Q: An arginine on one of the target's helices pairs with an aspartate of the starting binder. What are the two proteins?

A: The target is an NADPH-dependent 7-cyano-7-deazaguanine reductase from the PVC group, possibly one domain of it, and the binder is a nanobody. All structures and binding changes here are computed predictions, not observations.

Q: Then these are the sequences, each numbered straight through without antibody numbering.

Target: MTDETKLTGLTLLKKGETRYPTSPDEAKLETFENANQGRNYWITFKTSEFTSLCPITGQPDFATITIEYIPNKICVESKSLKLYLFSFRQTGTFYEEIVNRIYTDLEKELQPKRLVVNGDFTARGGITSSVKIDSAEA

Starting nanobody: QVKLEESGGGLVQAGGSLRLSCAASGSTFSIVLMGWFRQAPGKEREFVADIFLEVGITYYADSVKGRFTIYRDNYKNTVYLQMNSLKPEDTAVYYCNALDLDTFAYYWGQGTQVTVSS

Folding the sequences together gives this model.
């Protein structure tokens, strides 16, 4: 047992040299029971510090990611969600793929009553991009 | 608590060089990523470079690739930005930042002015 595991709350990777996952495949979304299943309510996570890599240029891309859901039986643990989002930092992928991946992973883990994932990506070449997935329309 | 202190800014002629330093102090054990952003008057803050402290992996904005080099000291508490072949468009306030993995907070320095005259 190492101080790195305790300090960071990371699930240590079998071959990892880091205290954090380096791809979303290596991250684990942790959950806990929804203690308030008798009513519908929204949970919102928003970060303006999301980063991934442009798959074409290798440059960092920056975004605001907003995740909103109505929990069913299970809620996502917030520190694991932050580590999960950080795991994209070294991942070269398109904006559409990022938002779709986040949606798919959260839908699978939480099976929520409603899920909305929105990504607002900073300008590249003078164009801003936004990608949104709403479970009501999926 | 983490504090970042930038230094090394100043006035330089086009084609010249500067080296910026950013020293992190306080509870730095959880700092895993340090880097530089810059903001020119009337423009949005833009990414310049960063380095993952433990493994030394670096990333650069296209506008600075081949001219700027980010590196860290042996104790990984200080990062440097070597800026070569400076151009007037590099004129900006340069901000150091650091990511704390325990709090998931970014810490920012106060900024250091870099001015490149033609």
């Amino acid at each position: 047992m190492t101080d790195e595991t305790k300090l960071t709350g990371l699930t240590l990777l079998k071959k990892g040299e880091t205290r954090y996952p380096t791809s979303p495949d290596e991250a684990k979304l942790e959950t806990f029971e929804n203690a308030n299943q008798g009513r519908n309510y929204w949970i919102t996570f928003k970060t303006s510090e999301f980063t991934s890599l442009c798959p074409i240029t290798g440059q960092p891309d920056f975004a605001t990611i907003t995740i909103e859901y109505i929990p069913n039986k299970i809620c996502v643990e917030s520190k694991s969600l932050k580590l999960y989002l950080f795991s994209f930092r070294q991942t070269g992928t398109f904006y559409e793929e990022i938002v779709n991946r986040i949606y798919t992973d959260l839908e699978k883990e939480l099976q929520p009553k409603r899920l909305v994932v929105n990504g607002d990506f900073t300008a590249r070449g003078g164009i801003t991009s936004s990608v949104k997935i709403d479970s009501a329309e999926a | 608590q983490v504090k970042l202190e930038e230094s090394g800014g100043g006035l330089v002629q086009a084609g010249g060089s500067l080296r910026l330093s950013c020293a992190a102090s306080g509870s730095t054990f959880s700092i895993v990523l340090m880097g530089w952003f810059r903001q020119a008057p009337g423009k949005e803050r833009e990414f310049v470079a960063d380095i993952f402290l433990e493994v030394g992996i670096t990333y650069y904005a296209d506008s600075v690739k081949g001219r700027f080099t980010i590196y860290r000291d042996n104790y990984k508490n200080t990062v440097y930005l070597q800026m070569n072949s400076l151009k007037p468009e590099d004129t900006a306030v340069y901000y150091c930042n650091a990511l704390d993995l325990d709090t998931f907070a970014y810490y920012w320095g106060q900024g250091t002015q870099v001015t490149v005259s033609s």

How do they meet?

A: That pair is the target's Arg89 and the binder's Asp50. Nearby, CDR2 and CDR3 cover the target's Phe86, while framework residues Phe37 and Phe47 lie against its Phe62. Each round is compared with the working design, the best so far.

Q: Round 1 makes Y59Q and Y106F. In CDR2, Tyr59 rests on the target's Leu53 and Pro60 and hydrogen-bonds to Gln90; in CDR3, Tyr106 meets Glu49. What happens?

A: A large predicted loss, with no reliable pose. Losing the ring at 59 or the hydroxyl at 106 could be responsible.

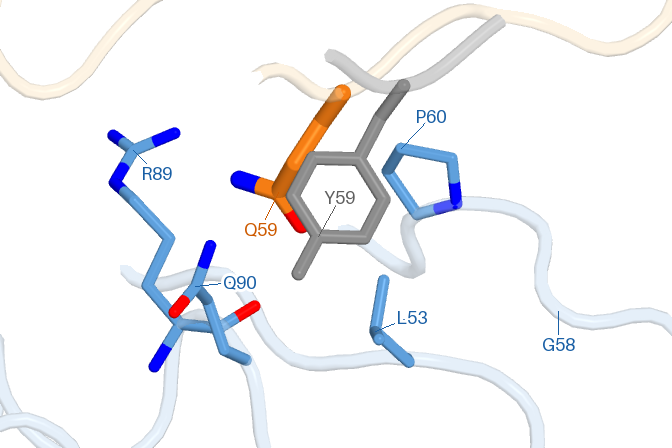
Y59Q near Leu53, Pro60 and Gln90, with the old side chain gray, the new one orange and target residues blue. In every panel, a dashed line is a polar contact in that particular model; some don't hold up in repeat predictions, and the text doesn't count them.

Q: Round 2 tries L33W and D102E. Leu33 in CDR1 grazes the target's Arg89, and Asp102 in CDR3 forms a salt bridge with Lys79.

A: Predicted binding is far weaker, and the model cannot place the binder confidently. Tryptophan may crowd the interface, though the longer acid could also matter.

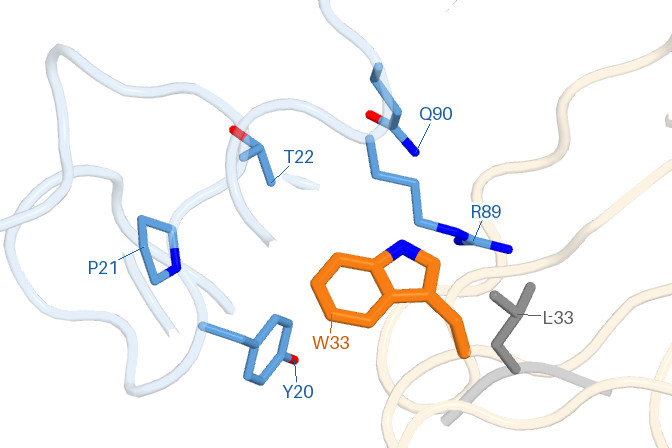
L33W beside the target's Tyr20, Arg89 and Gln90.

Q: Round 3 brings F29E, F52L and L99F. Phe29 bonds through its backbone to the target's Arg19, Phe52 contacts Tyr20, Phe86, Arg89 and Gln90, and Leu99 touches Phe86.

A: The set is predicted to be beneficial and becomes the working design. Glu29 has no lasting contact, but the pose shifts and Val32 and Leu33 join Leu52 and Phe99 on the target's Phe86. Better burial of that ring may explain the gain, though no single change can be credited.

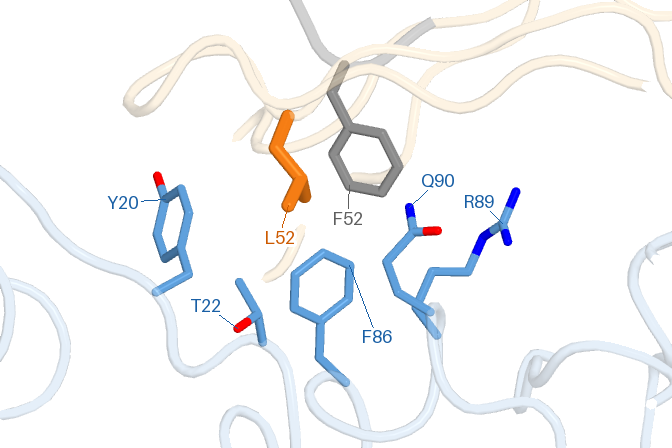
F52L among the target's Tyr20, Phe86, Arg89 and Gln90.

Q: What about Y59G, L101Q and Y106W in round 4? Tyr59 now touches the target's Leu53 and bonds to the Gly58 backbone. Leu101 contacts Lys82, Leu83 and Phe86. Tyr106 lies against Glu49, Thr51 and Phe62, hydrogen-bonding to Thr51 and Arg89.

A: This variant is much less likely to bind, by the model, and has no dependable pose. Removing a ring and making a hydrophobic contact polar probably both cost packing.

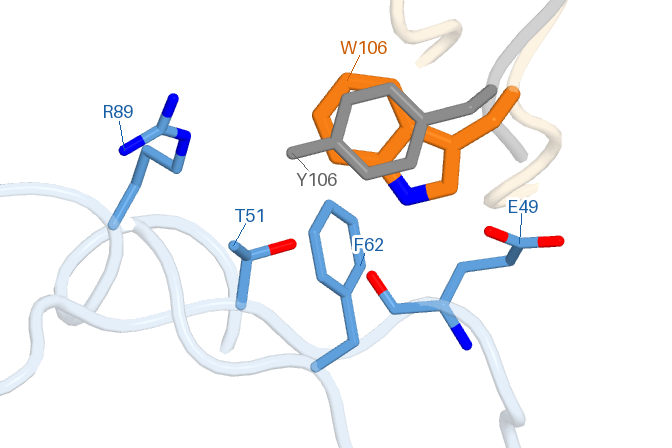
Y106W, laid onto the earlier pose, near the target's Glu49, Thr51, Phe62 and Arg89.

Q: Round 5 pairs L33I with Y106K. Leu33 sits against the target's Phe86 and Arg89, and Tyr106 has the contacts just described.

A: A predicted gain, and both changes are carried forward. Ile33 keeps the same partners, while Lys106 only brushes Glu49 and Phe62. The pose shifts: Glu29 and Glu54 hydrogen-bond to the target's Arg19, and Leu52 leaves Phe86 for Gln90. That resettling may outweigh the tyrosine's lost bonds.

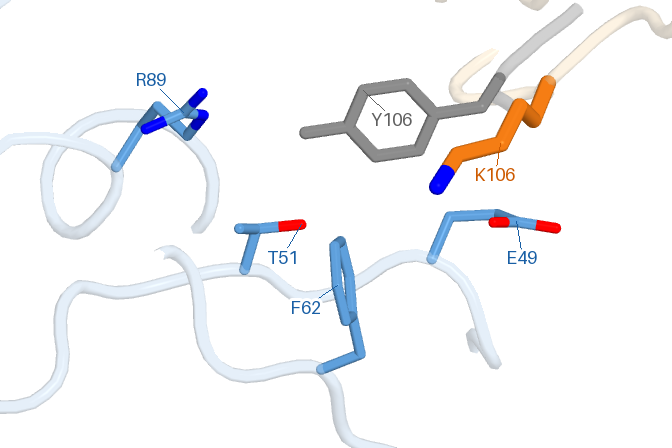
Y106K near the target's Glu49, Thr51, Phe62 and Arg89.

Q: Round 6 introduces L52M, Y59V and F104I. Leu52 touches the target's Arg89 and Gln90; Tyr59 covers Leu53, Pro60 and Arg89; Phe104 spans Thr47, Glu49, Lys82, Leu85 and Phe86.

A: They are predicted to be strongly deleterious. Met52 reaches Tyr20, Phe86 and Gln90, but Val59 retains only Pro60, and Ile104 only Glu49 and Lys82. The smaller side chains apparently cannot cover what the rings do.

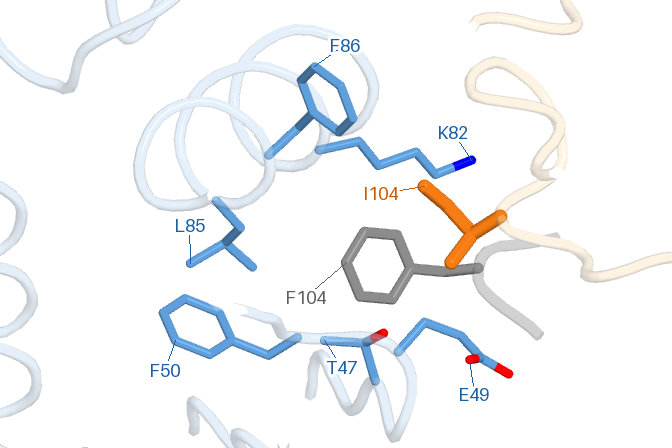
F104I among the target's Thr47, Glu49, Lys82, Leu85 and Phe86.

Q: In round 7, L52E replaces the leucine on the target's Arg89 and Gln90, and T103E a threonine that skims Lys82.

A: The pair is predicted to be neutral, so the working design stands. Glu52 forms a salt bridge with Arg89 and hydrogen bonds with Tyr20 and Gln90, while Glu103 stays peripheral. The new bonds may only repay the cost of taking a charge out of water.

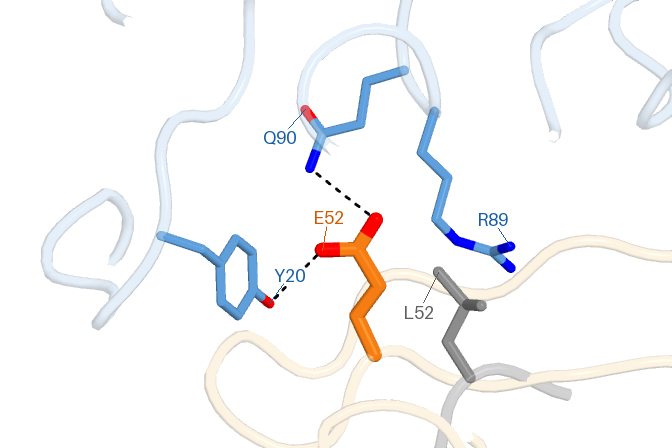
L52E beside the target's Tyr20, Arg89 and Gln90.

Q: Round 8 changes the same two residues, with L52P and T103D, and adds E29D where the backbone bonds to the target's Arg19.

A: Here predicted binding is much weaker. Asp29 keeps the bond, but neither Pro52 nor Asp103 holds a contact. Proline may also distort CDR2.

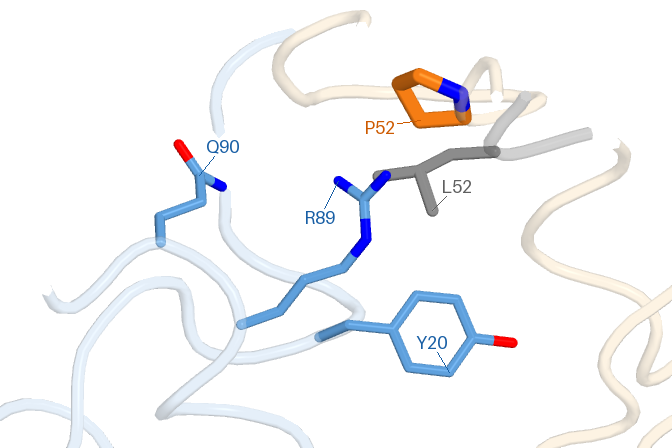
L52P near the target's Tyr20, Arg89 and Gln90.

Q: Round 9 combines L52R, Y59N and F99A. Leu52 and Tyr59 both touch the target's Arg89, and Phe99 rests on Phe86.

A: The combination is predicted to be severely damaging, and no convincing pose emerges. Plausibly the new arginine repels Arg89, while removing the rings strips away packing.

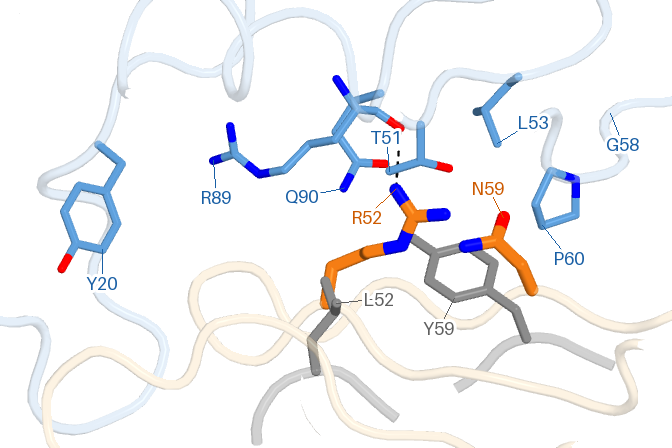
Y59N and L52R near the target's Leu53, Pro60, Arg89 and Gln90.

Q: Round 10 has E54Q and K106N. Glu54 in CDR2 holds the target's Arg19 by a salt bridge and a bond to its backbone; Lys106 lightly touches Glu49 and Phe62.

A: A predicted loss. Gln54 lies against Arg19 and Tyr20 without either bond, and Glu29 also lets go of Arg19. Asn106 hydrogen-bonds to Glu49, which may not make up for the missing charge pair.

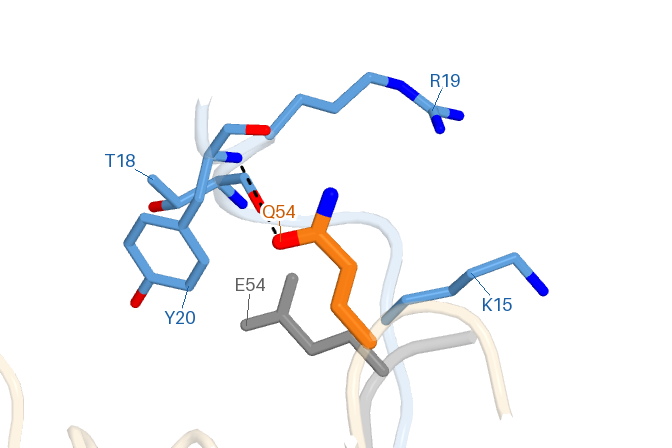
E54Q near the target's Thr18, Arg19 and Tyr20, with the old binder laid onto the new pose.

Q: And I31L, V32S and T103L in round 11? In CDR1, Ile31 grazes the target's Arg19 and Val32 sits against Tyr20 and Phe86. Thr103 skims Lys82.

A: The variant is less likely to bind, by the model. Leu31 loses contact, Leu103 stays marginal, and Glu29's bond to Arg19 disappears. Ser32 still touches both rings, but a small polar group probably suits them less well.

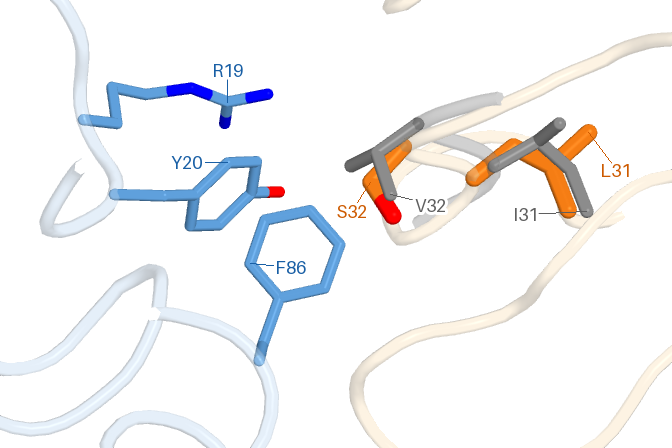
V32S and I31L beside the target's Arg19, Tyr20 and Phe86.

Q: Round 12 makes D50Q and F99Y, altering the binder's salt bridge to Arg89 and its ring on Phe86.

A: The predicted loss is large. Gln50 touches Pro60 instead, and Tyr99 contacts Glu49 and Phe86. The pose shifts, with Glu54 pairing with Arg89 and hydrogen bonds to Arg19 breaking. Losing Asp50's charge may drive this rearrangement.

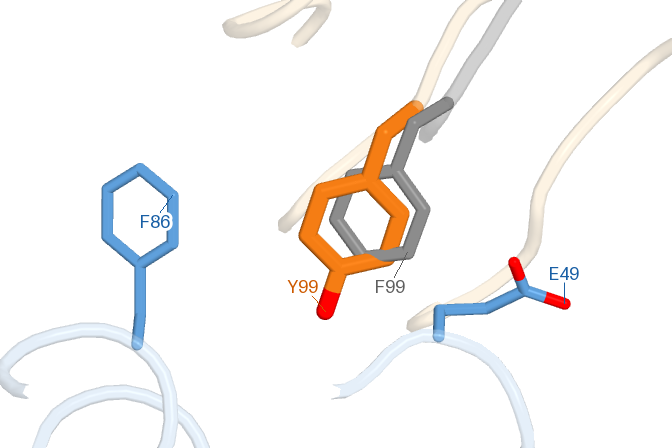
F99Y beside the target's Glu49 and Phe86.

Q: Round 13 tries E29L, L52A and Y59H. Glu29 bonds to the target's Arg19, Leu52 touches Arg89 and Gln90, and Tyr59 covers Leu53, Pro60 and Arg89.

A: Together they are predicted to be highly deleterious. Leu29 only brushes Tyr20, Ala52 has no steady partner, and His59 keeps Leu53 and Pro60 but misses Arg89. Glu54 also loses its salt bridge, so the damage is probably spread out.

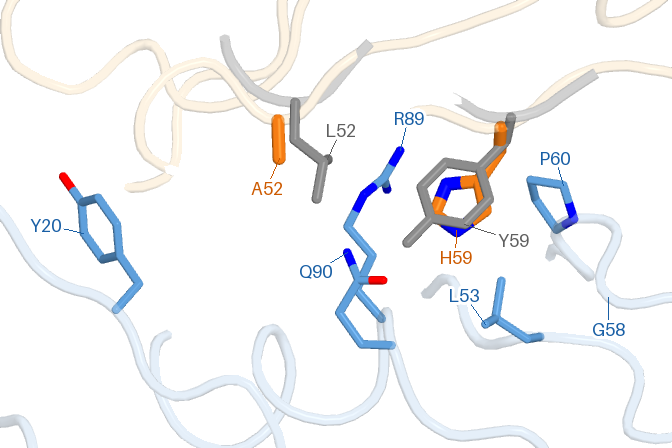
Y59H and L52A near the target's Leu53, Pro60, Arg89 and Gln90.

Q: Round 14 brings D50G, A105L and K106Y. Asp50 pairs with the target's Arg89, while Ala105 and Lys106 sit lightly by Glu49.

A: Predicted binding is far weaker. Leu105 and Tyr106 both meet Glu49, and the tyrosine adds Phe62 and a bond to Thr51, but Gly50 holds nothing. Glu54 again turns to Arg89 as the pose shifts. This echo of round 12 points to the missing aspartate.

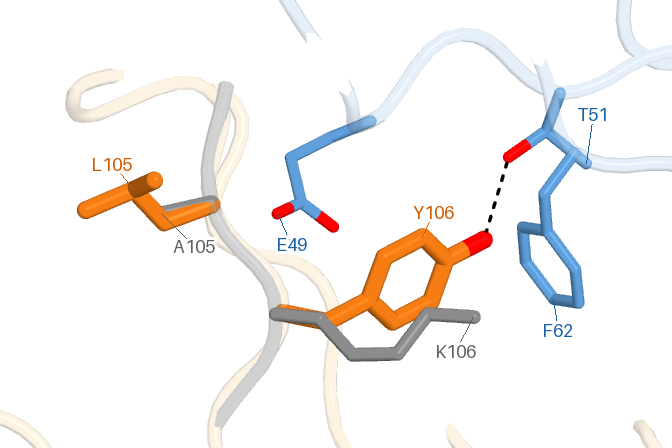
K106Y and A105L near the target's Glu49, Thr51 and Phe62, with the old binder laid onto the new pose.

Q: Round 15 uses S30E, D50E and F99H. Ser30 grazes the target's Arg19, Asp50 pairs with Arg89, and Phe99 rests on Phe86.

A: That is a large predicted loss, even though Glu30 forms a salt bridge with Arg19 and Glu50 keeps the one with Arg89. His99 touches Glu49 and Phe86, while Leu52 and Tyr59 come off Arg89. The longer acid may disturb packing, or histidine may be too polar.

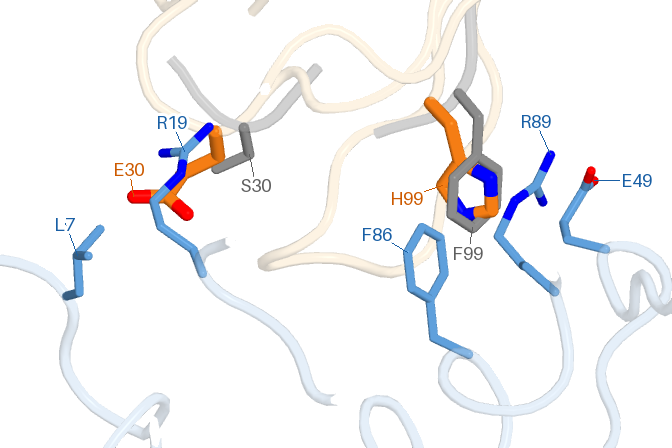
F99H and S30E near the target's Arg19, Glu49 and Phe86.

Q: Round 16 makes T28I, V55T and T103L. Thr28 has no regular contact, Val55 brushes the target's Thr18, and Thr103 skims Lys82.

A: These are predicted to be advantageous and join the working design. The new residues stay just as peripheral, and Leu52 loses Arg89, so the contacts do not explain the gain. T103L also appears in round 11's predicted loss, a caution against judging a change by its company.

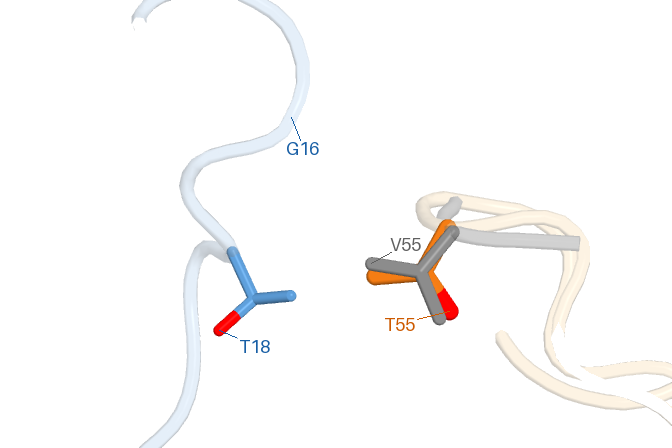
V55T near the target's Gly16 and Thr18.

Q: Round 17 pairs L101W with F104V. Leu101 contacts the target's Tyr20, Leu83 and Phe86, and Phe104 stretches from Thr47 and Glu49 to Lys82, Leu85 and Phe86.

A: The variant is far less likely to bind, by the model, which settles on no trustworthy pose. Tryptophan may overfill one spot while valine underfills the other.

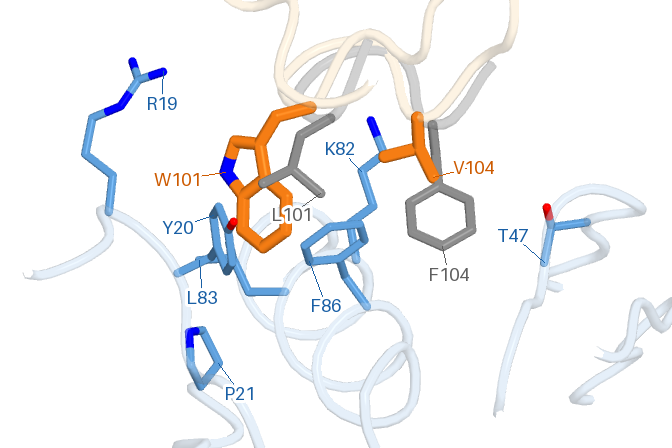
L101W and F104V, laid onto the earlier pose, near the target's Tyr20, Lys82, Leu83 and Phe86.

Q: Which design is best overall?

A: The one from round 16, carrying T28I, F29E, L33I, F52L, V55T, L99F, T103L and Y106K. Its interface is modelled with confidence, and its predicted binding is far stronger than at the start.

Final nanobody: QVKLEESGGGLVQAGGSLRLSCAASGSIESIVIMGWFRQAPGKEREFVADILLETGITYYADSVKGRFTIYRDNYKNTVYLQMNSLKPEDTAVYYCNAFDLDLFAKYWGQGTQVTVSS

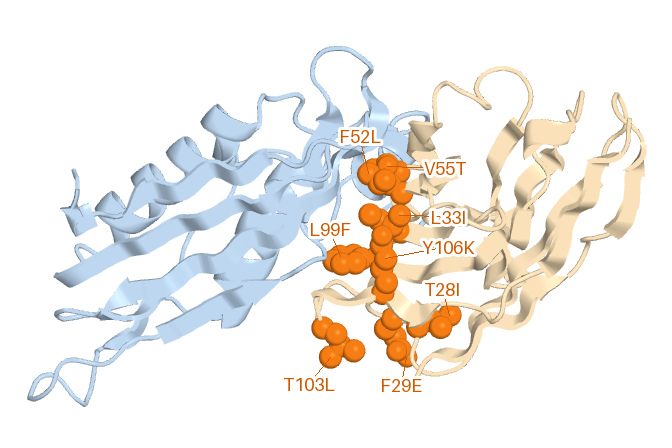
The final complex, with the target pale blue, the binder pale orange and side chains that differ from the start as orange spheres.

Q: What does this target want from a binder?

A: The predictions favor a hydrophobic collar around the target's Phe86, built from the binder's Val32, Ile33, Phe99, Leu101 and Phe104. They also favor aromatics on the target's strands: Tyr59 over Leu53 and Pro60, and Phe37 and Phe47 on Phe62. Complementary charges surround that core, with the binder's Asp50 on Arg89, Glu54 on Arg19 and Lys106 on Glu49. Position 52 accommodates leucine or glutamate.

Since every round combines changes, the warnings are inferences. The predictions argue against replacing Tyr59 or Asp50, shrinking Phe104, putting polar groups on Phe86, or adding tryptophan at 33, 101 or 106. An extra salt bridge does not appear to make up for disturbed packing.